# Side-chain replacements in a minibinder against RatA

The target is ribosome association toxin RatA from Desulfonema ishimotonii.

Target sequence: MRSMSMALTLLLLFHPALLFPQKSPRHRFSHTENTYTFSGTFRIRADPACLLTILYEFDHFRQFMSHVKDIRCTRKGTGWYEVRYRYSRIFYSAETTFRRTLDLKKWKVDYEMISIRQSGLITPDIISITGYYSLTPEADGFRVTFFQQGKLASRMLSGVFFYHAEKEAIGFLKKMRQYARTHCH

Starting binder: MSFKEKVEEALKEFKELLKPSSKEEQIKFSKEIIEALKKAIKNPNFSKEDVKLLKEFLKAVEEALKKAES

A model of the two together, with the target as the first chain:
């Protein structure tokens, strides 16, 4: 196993990227004075049950969230759970709780911020963050969509905040794609 | 982490924010941070020592704004 299987595994990890250029995830970011919207997609040939499982289940979801601290599932029920984590920015830190809801009929995971506590030198006034992940059948597989919308109470620090929100969302989309490719074939 | 260490880290991250930014973005971000710092300095809950550190940060951002505008 190790000699032959290891060599094949290493080749697969490198050869597909070298021989068959991978389509980058596509994304769009837009904003108003105090509201932003992100959408990003990638395509993948994989079992839809596997894809939906990794997008919803906490033990998988936490793997894409490698940039946060103390991530935990705090409450759960049938088809939903709440996740709490902390993150830090140069001017502030935040502890957020999101409710995540699985919609099996629409192949969708909805999420919504239900609480936030911020502290720091200077803080944007975040009022809401919502979004979803969805699967859409396409000719050669599925399109995975990641959508997020957020709102600030005012324009204070909005440009700095939107800059970071866009960069973090792009990075997250890439992590999710890589995880899906590794865990769903 | 102490307040001083938080301000030092914030200054480092501010410089990293500006490094890849266009001149227009540097001006925009610096003006937003200046406005937020001036508001924070007026908060009576900060100690005199903490306000002194915030004023040092404010001065550094104002210098960066002048450089970007010139």
């Amino acid at each position: 196993m190790r000699s032959m299987s290891m060599a094949l595994t290493l080749l697969l990890l490198f050869h597909p990227a070298l021989l068959f250029p991978q389509k980058s995830p596509r994304h769009r970011f837009s904003h108003t004075e105090n509201t932003y919207t992100f959408s990003g997609t990638f395509r993948i040939r994989a079992d839809p049950a596997c894809l939906l499982t990794i997008l919803y289940e906490f033990d998988h979801f936490r793997q894409f969230m490698s940039h946060v601290k103390d991530i935990r599932c705090t409450r759960k029920g049938t088809g939903w759970y709440e996740v709490r984590y902390r993150y830090s920015r140069i001017f502030y830190s935040a502890e957020t709780t999101f409710r995540r809801t699985l919609d099996l009929k629409k192949w969708k995971v909805d999420y919504e911020m239900i609480s936030i506590r911020q502290s720091g030198l200077i803080t944007p006034d975040i009022i809401s963050i919502t979004g979803y992940y969805s699967l859409t059948p396409e000719a050669d597989g599925f399109r995975v969509t990641f959508f997020q919308q957020g709102k600030l109470a005012s324009r204070m620090l909005s440009g700095v905040f939107f800059y970071h929100a866009e960069k973090e969302a792009i990075g997250f989309l890439k992590k999710m794609r890589q995880y899906a490719r590794t865990h769903c074939h | 982490m102490s307040f001083k260490e938080k301000v030092e880290e914030a200054l480092k991250e501010f410089k990293e924010l500006l490094k890849p930014s266009s001149k227009e973005e540097q001006i925009k971000f610096s003006k937003e941070i200046i406005e937020a710092l001036k508001k924070a300095i007026k908060n009576p809950n900060f100690s005199k020592e903490d306000v002194k550190l915030l004023k040092e940060f404010l001065k550094a951002v104002e210098e960066a704004l002048k450089k970007a505008e010139s």

All structures and binding outcomes here come from prediction, not measurement.

## Design 1

In the starting binder, our first baseline, Ala10 contacts target Phe91 and Leu54 contacts target Leu121. Binder Glu32 lies against target Leu157 and Gly159 and hydrogen-bonds to the backbone of Gly159 and Val160. Is Ala10Val/Glu32Ala/Leu54Met a predicted gain, loss or wash?

Prediction: A large loss, with no reliable binding arrangement. Alanine cannot make those side-chain hydrogen bonds, though the other replacements may also contribute.

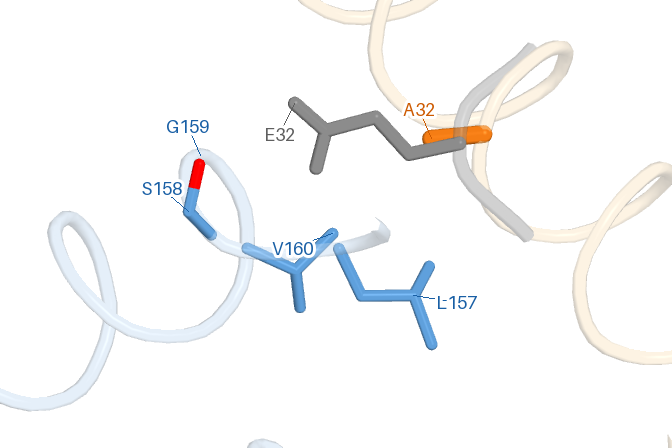
Glu32Ala beside target Leu157 through Val160, with the old side chain gray, the new one orange and the target blue. These views use one predicted model apiece and draw its polar contacts as dashes; only those that persist from model to model count as bonds in the text.

## Design 2

Assume Val7Ile/Phe29Arg/Leu37Phe is introduced. Binder Val7 meets target Leu121, Phe29 covers target Gly159, Val160 and Tyr163, and Leu37 grazes target Ile122. Is binding predicted to drop?

Prediction: Yes, sharply, and the binder's placement becomes uncertain. Putting arginine's charge on a largely nonpolar patch is one plausible cause.

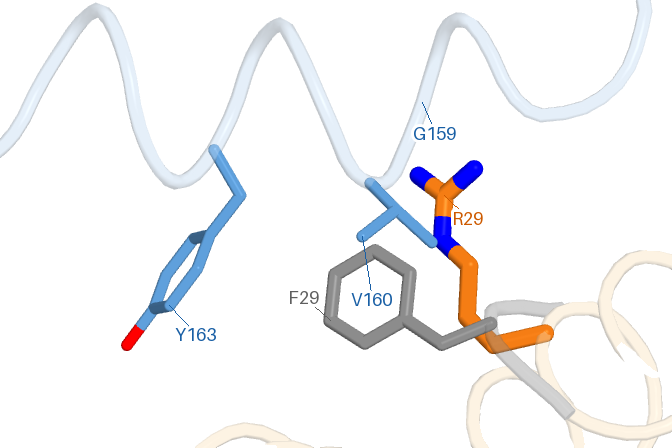
Phe29Arg with target Gly159, Val160 and Tyr163.

## Design 3

Ala10Gln/Glu32Ser/Ala36Trp changes the binder's Phe91 contact, its backbone-bonding glutamate, and an alanine nestled against target Ile122, Met156 and Leu157. If only predicted improvements are worth keeping, does it qualify?

Prediction: It doesn't; expected binding falls steeply, and no dependable complex emerges. Serine may be too short to reach the target backbone, and tryptophan too bulky to fit.

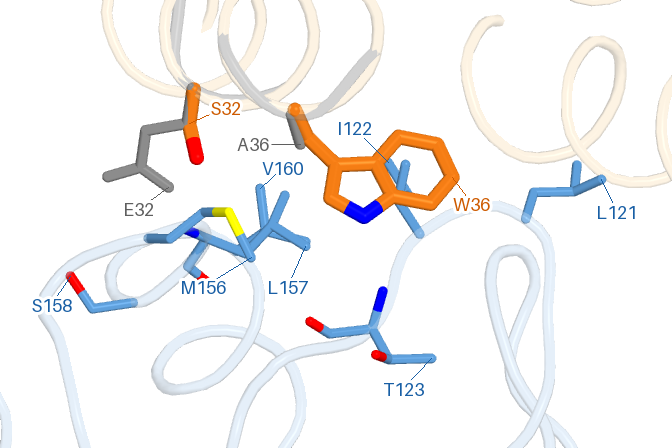
Ala36Trp and Glu32Ser, overlaid on the baseline pose, near target Ile122, Met156, Leu157 and Val160.

## Design 4

Binder Lys39, in helix 2, only brushes target Met156. Is Lys39Phe a predicted gain, loss or wash?

Prediction: A large loss, leaving the binding geometry unresolved. Such a light contact does not explain the result, although a rigid ring may fit this edge less well than flexible lysine.

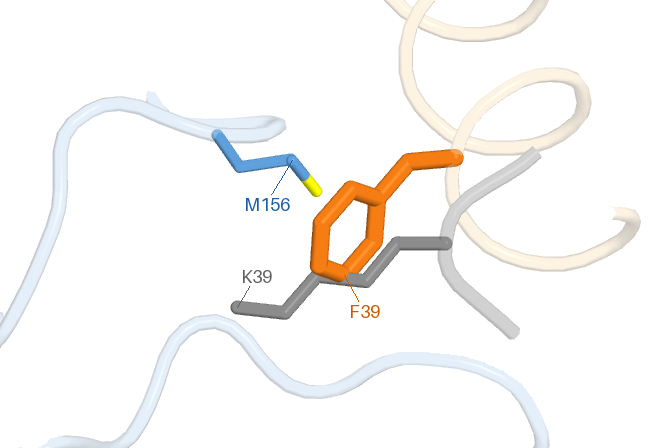
Lys39Phe beside target Met156.

## Design 5

Suppose the binder carries Glu13Asp/Phe29Met/Phe57Leu. Its Glu13 contacts target Ile90, Phe29 covers the patch around target Val160, and Phe57 meets target Phe91. Is binding predicted to drop?

Prediction: Yes, heavily, with no trustworthy placement. Methionine and leucine remain hydrophobic, so the rings' shape may matter, but the shorter aspartate could also be responsible.

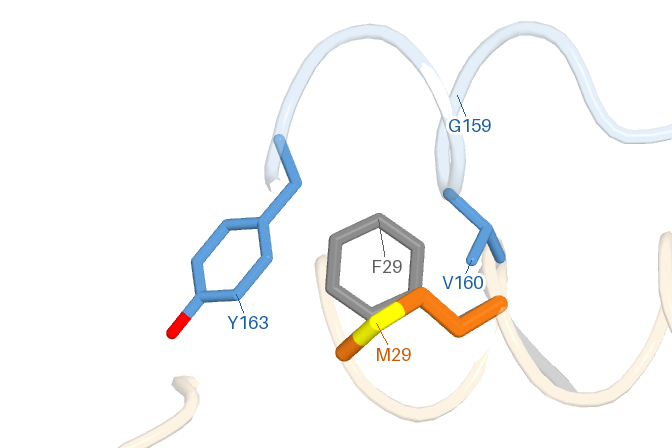
Phe29Met, overlaid on the baseline pose, with target Gly159, Val160 and Tyr163.

## Design 6

Glu9Asn removes a charge from binder helix 1, at a position with no consistent target contact. Does it qualify as a predicted improvement?

Prediction: It doesn't; expected binding is about flat. Asn9 also stays clear of the target, which probably explains the indifference. The baseline keeps Glu9.

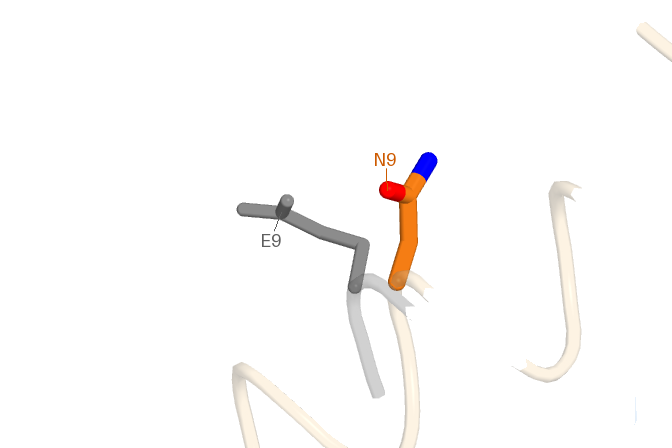
Glu9Asn, with no target residue near enough to show.

## Design 7

Phe29Tyr/Phe46Tyr/Leu54Tyr puts tyrosines at the binder's contact with target Gly159, Val160 and Tyr163, at a loop position grazing target Leu121, and at a helix 3 position resting on Leu121. Is this a predicted gain, loss or wash?

Prediction: A large loss, without a convincing complex. Burying hydroxyls without partners, or crowding position 54, could account for it.

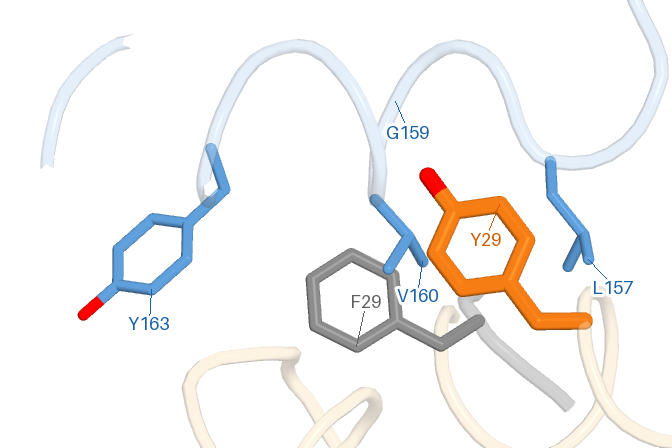
Phe29Tyr with target Leu157, Gly159, Val160 and Tyr163.

## Design 8

Assume Pro20Glu/Ile33Tyr/Phe57Trp is introduced. Binder Pro20 grazes target Tyr163, Ile33 contacts target Phe91 and Val160, and Phe57 also meets Phe91. Is binding predicted to drop?

Prediction: No, it is predicted to rise, and this design becomes the baseline. Glu20 hydrogen-bonds to target Tyr163. Tyr33 leaves Phe91 and lies against target Ile122, Leu157 and Val160, while Trp57 spans Phe91 and Ile122. Binder Phe3 and Val7 move from target Leu121 to Phe91, joined by Lys6. The larger rings plausibly fill this hydrophobic surface better, but no replacement can be credited alone.

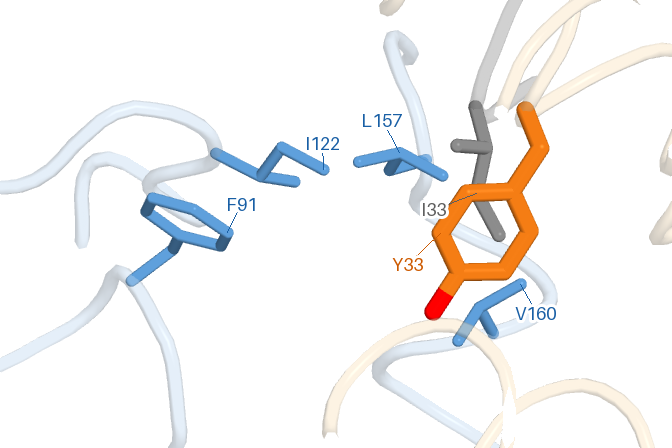
Ile33Tyr among target Phe91, Ile122, Leu157 and Val160.

## Design 9

Phe3Lys/Ala36Ile/Phe46Tyr alters the binder residues touching, respectively, target Phe91, Met156 and Leu157, and Leu121. Does it qualify as a predicted improvement?

Prediction: It doesn't; expected binding falls far, and the interface cannot be placed reliably. Lysine gives up an aromatic contact, isoleucine may crowd a close approach, and tyrosine adds polarity beside a leucine; any could matter.

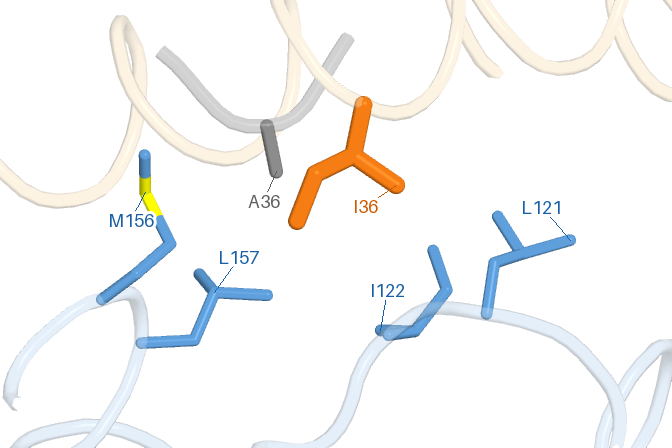
Ala36Ile with target Leu121, Ile122, Met156 and Leu157.

## Design 10

Binder Glu32 still hydrogen-bonds to the backbone of target Gly159 and Val160. Is Glu32Thr alone a predicted gain, loss or wash?

Prediction: A large loss, with no credible binding arrangement. This isolates position 32. Glutamate probably caps exposed backbone NH groups near the start of the target helix, a job for which threonine, like serine and alanine, lacks the reach and charge.

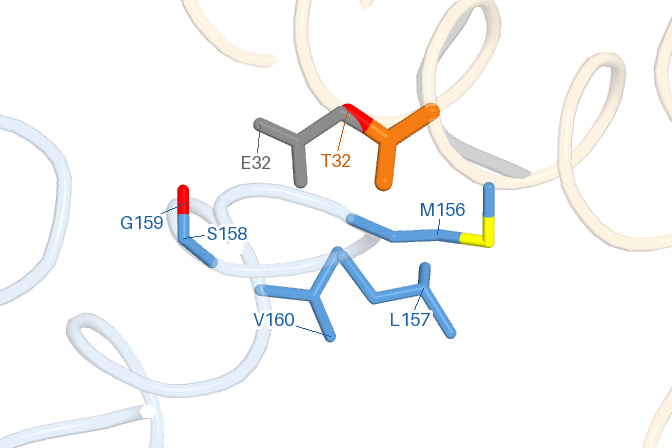
Glu32Thr, overlaid on the baseline pose, beside target Met156 through Val160.

## Design 11

Suppose Asn45Lys is made in a binder loop, where asparagine has no lasting target contact. Is binding predicted to drop?

Prediction: No, it is predicted to rise, so Lys45 joins the baseline. The lysine makes no lasting contact either, and binder Ala36 loses touch with target Leu157. The contacts do not explain the gain.

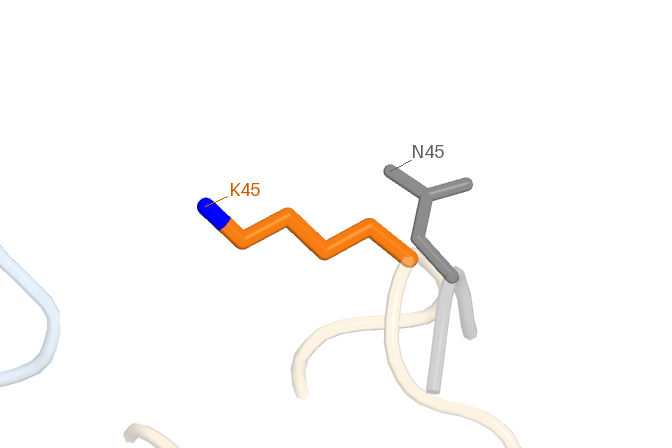
Asn45Lys, with no target residue within drawing range.

## Design 12

Glu25Lys reverses a charge in binder helix 2, at a position that does not regularly touch the target. Does it qualify as a predicted improvement?

Prediction: It doesn't; expected binding stays roughly level, and Glu25 is retained. Lys25 likewise finds no steady partner, suggesting that charge matters little here.

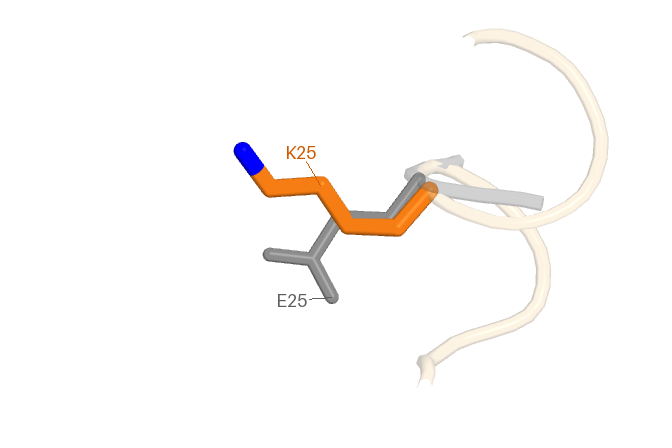
Glu25Lys, with no target residue close enough to appear.

## Design 13

In the current baseline, binder Glu9 contacts target Ile90, and Glu20 hydrogen-bonds to target Tyr163 and forms a salt bridge with Lys167. Binder Tyr33 meets target Ile122, Leu157 and Val160. Is Glu9Val/Glu20Gln/Tyr33Leu a predicted gain, loss or wash?

Prediction: A large loss. Val9 loses Ile90, and neutral Gln20 keeps the hydrogen bond but not the salt bridge. Leu33 contacts Phe91 and Leu157, leaving Ile122 and Val160. Binder Phe3, Lys6 and Val7 leave Phe91, with Phe3 returning to target Leu121, and Ala36 regains Leu157. This partly reverses the shift in design 8, suggesting that tyrosine's bulk and glutamate's charge may support that arrangement.

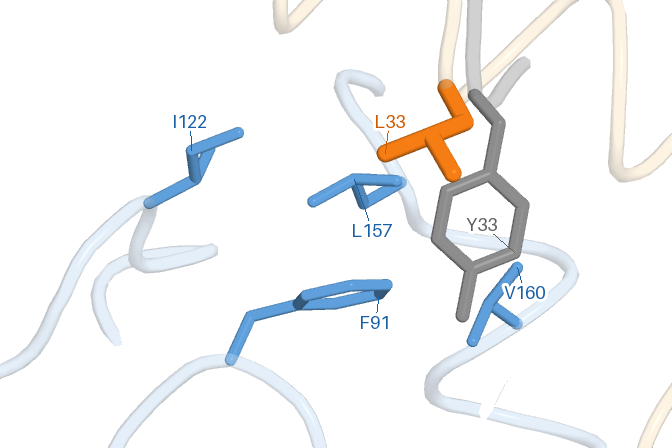
Tyr33Leu among target Phe91, Ile122, Leu157 and Val160.

## Design 14

Assume Phe3His/Glu9Asn/Ala36Gly is introduced. Binder Phe3 rests on target Phe91, Glu9 on Ile90, and Ala36 on Ile122 and Met156. Is binding predicted to drop?

Prediction: Yes, sharply, with no well-defined complex. Histidine is more polar than phenylalanine, and glycine removes a methyl contact and may loosen the helix. Glu9Asn made little difference earlier, but position 9 now touches the target, so it cannot be excluded.

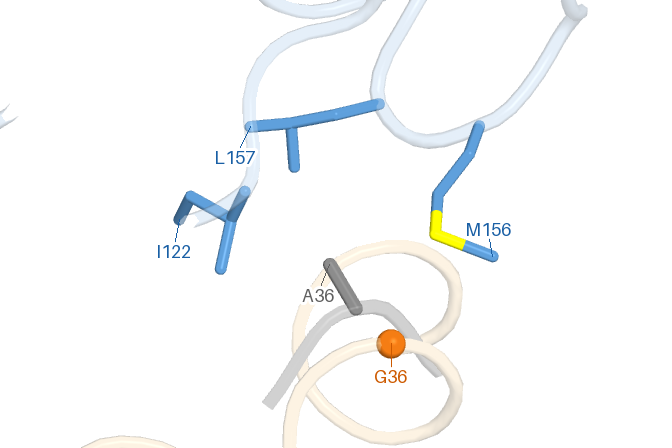
Ala36Gly, overlaid on the baseline pose, with target Ile122, Met156 and Leu157.

## Design 15

Lys6Glu/Lys28Arg/Glu32Leu changes a binder lysine against target Phe91, another skimming target Gly159, and the glutamate bonded to the target backbone. Does it qualify as a predicted improvement?

Prediction: It doesn't; expected binding falls steeply, and the binder's position is uncertain. Leucine cannot accept those hydrogen bonds, which fits the other results at position 32, though the accompanying replacements may contribute.

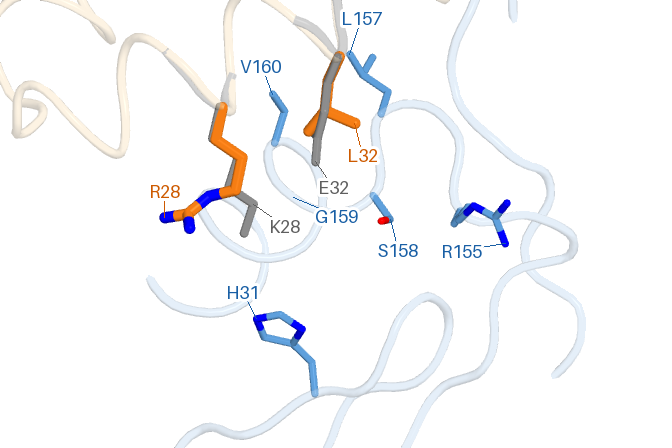
Glu32Leu and Lys28Arg, overlaid on the baseline pose, near target Arg155 and Leu157 through Val160.

## What the target wants

The best design is design 11, carrying Pro20Glu/Ile33Tyr/Asn45Lys/Phe57Trp. Its interface is modelled with confidence, and it is predicted to bind far better than the starting binder.

Final binder: MSFKEKVEEALKEFKELLKESSKEEQIKFSKEYIEALKKAIKNPKFSKEDVKLLKEWLKAVEEALKKAES

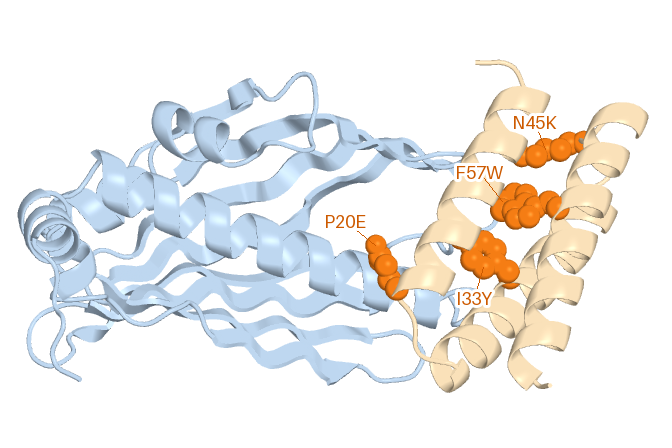
The whole final complex, with the target pale blue, the binder pale orange and the changed side chains as orange spheres.

The predictions favor broad hydrophobic coverage flanked by well-placed carboxylates. The clearest requirement is binder Glu32, bonded to the backbone of target Gly159 and Val160. Binder Glu20 adds a polar link to target Tyr163 and Lys167.

Evidence for the hydrophobic positions comes from combined replacements. It favors Phe29 and Leu17 against target Val160 and Tyr163, Tyr33 against Ile122, Leu157 and Val160, and Trp57 across Phe91 and Ile122. Binder Phe3, Lys6, Val7 and Ala10 gather around target Phe91, while Phe46 covers Leu121. Near target Met156, small Ala36 and flexible Lys39 are preferred. Binder Lys45 is also favored, for reasons that remain unclear.

The predictions argue against shortened or nonpolar side chains at position 32 and phenylalanine at 39. Less conclusively, they discourage bulk or glycine at 36, replacing Phe29, and adding polarity at 3 or 46.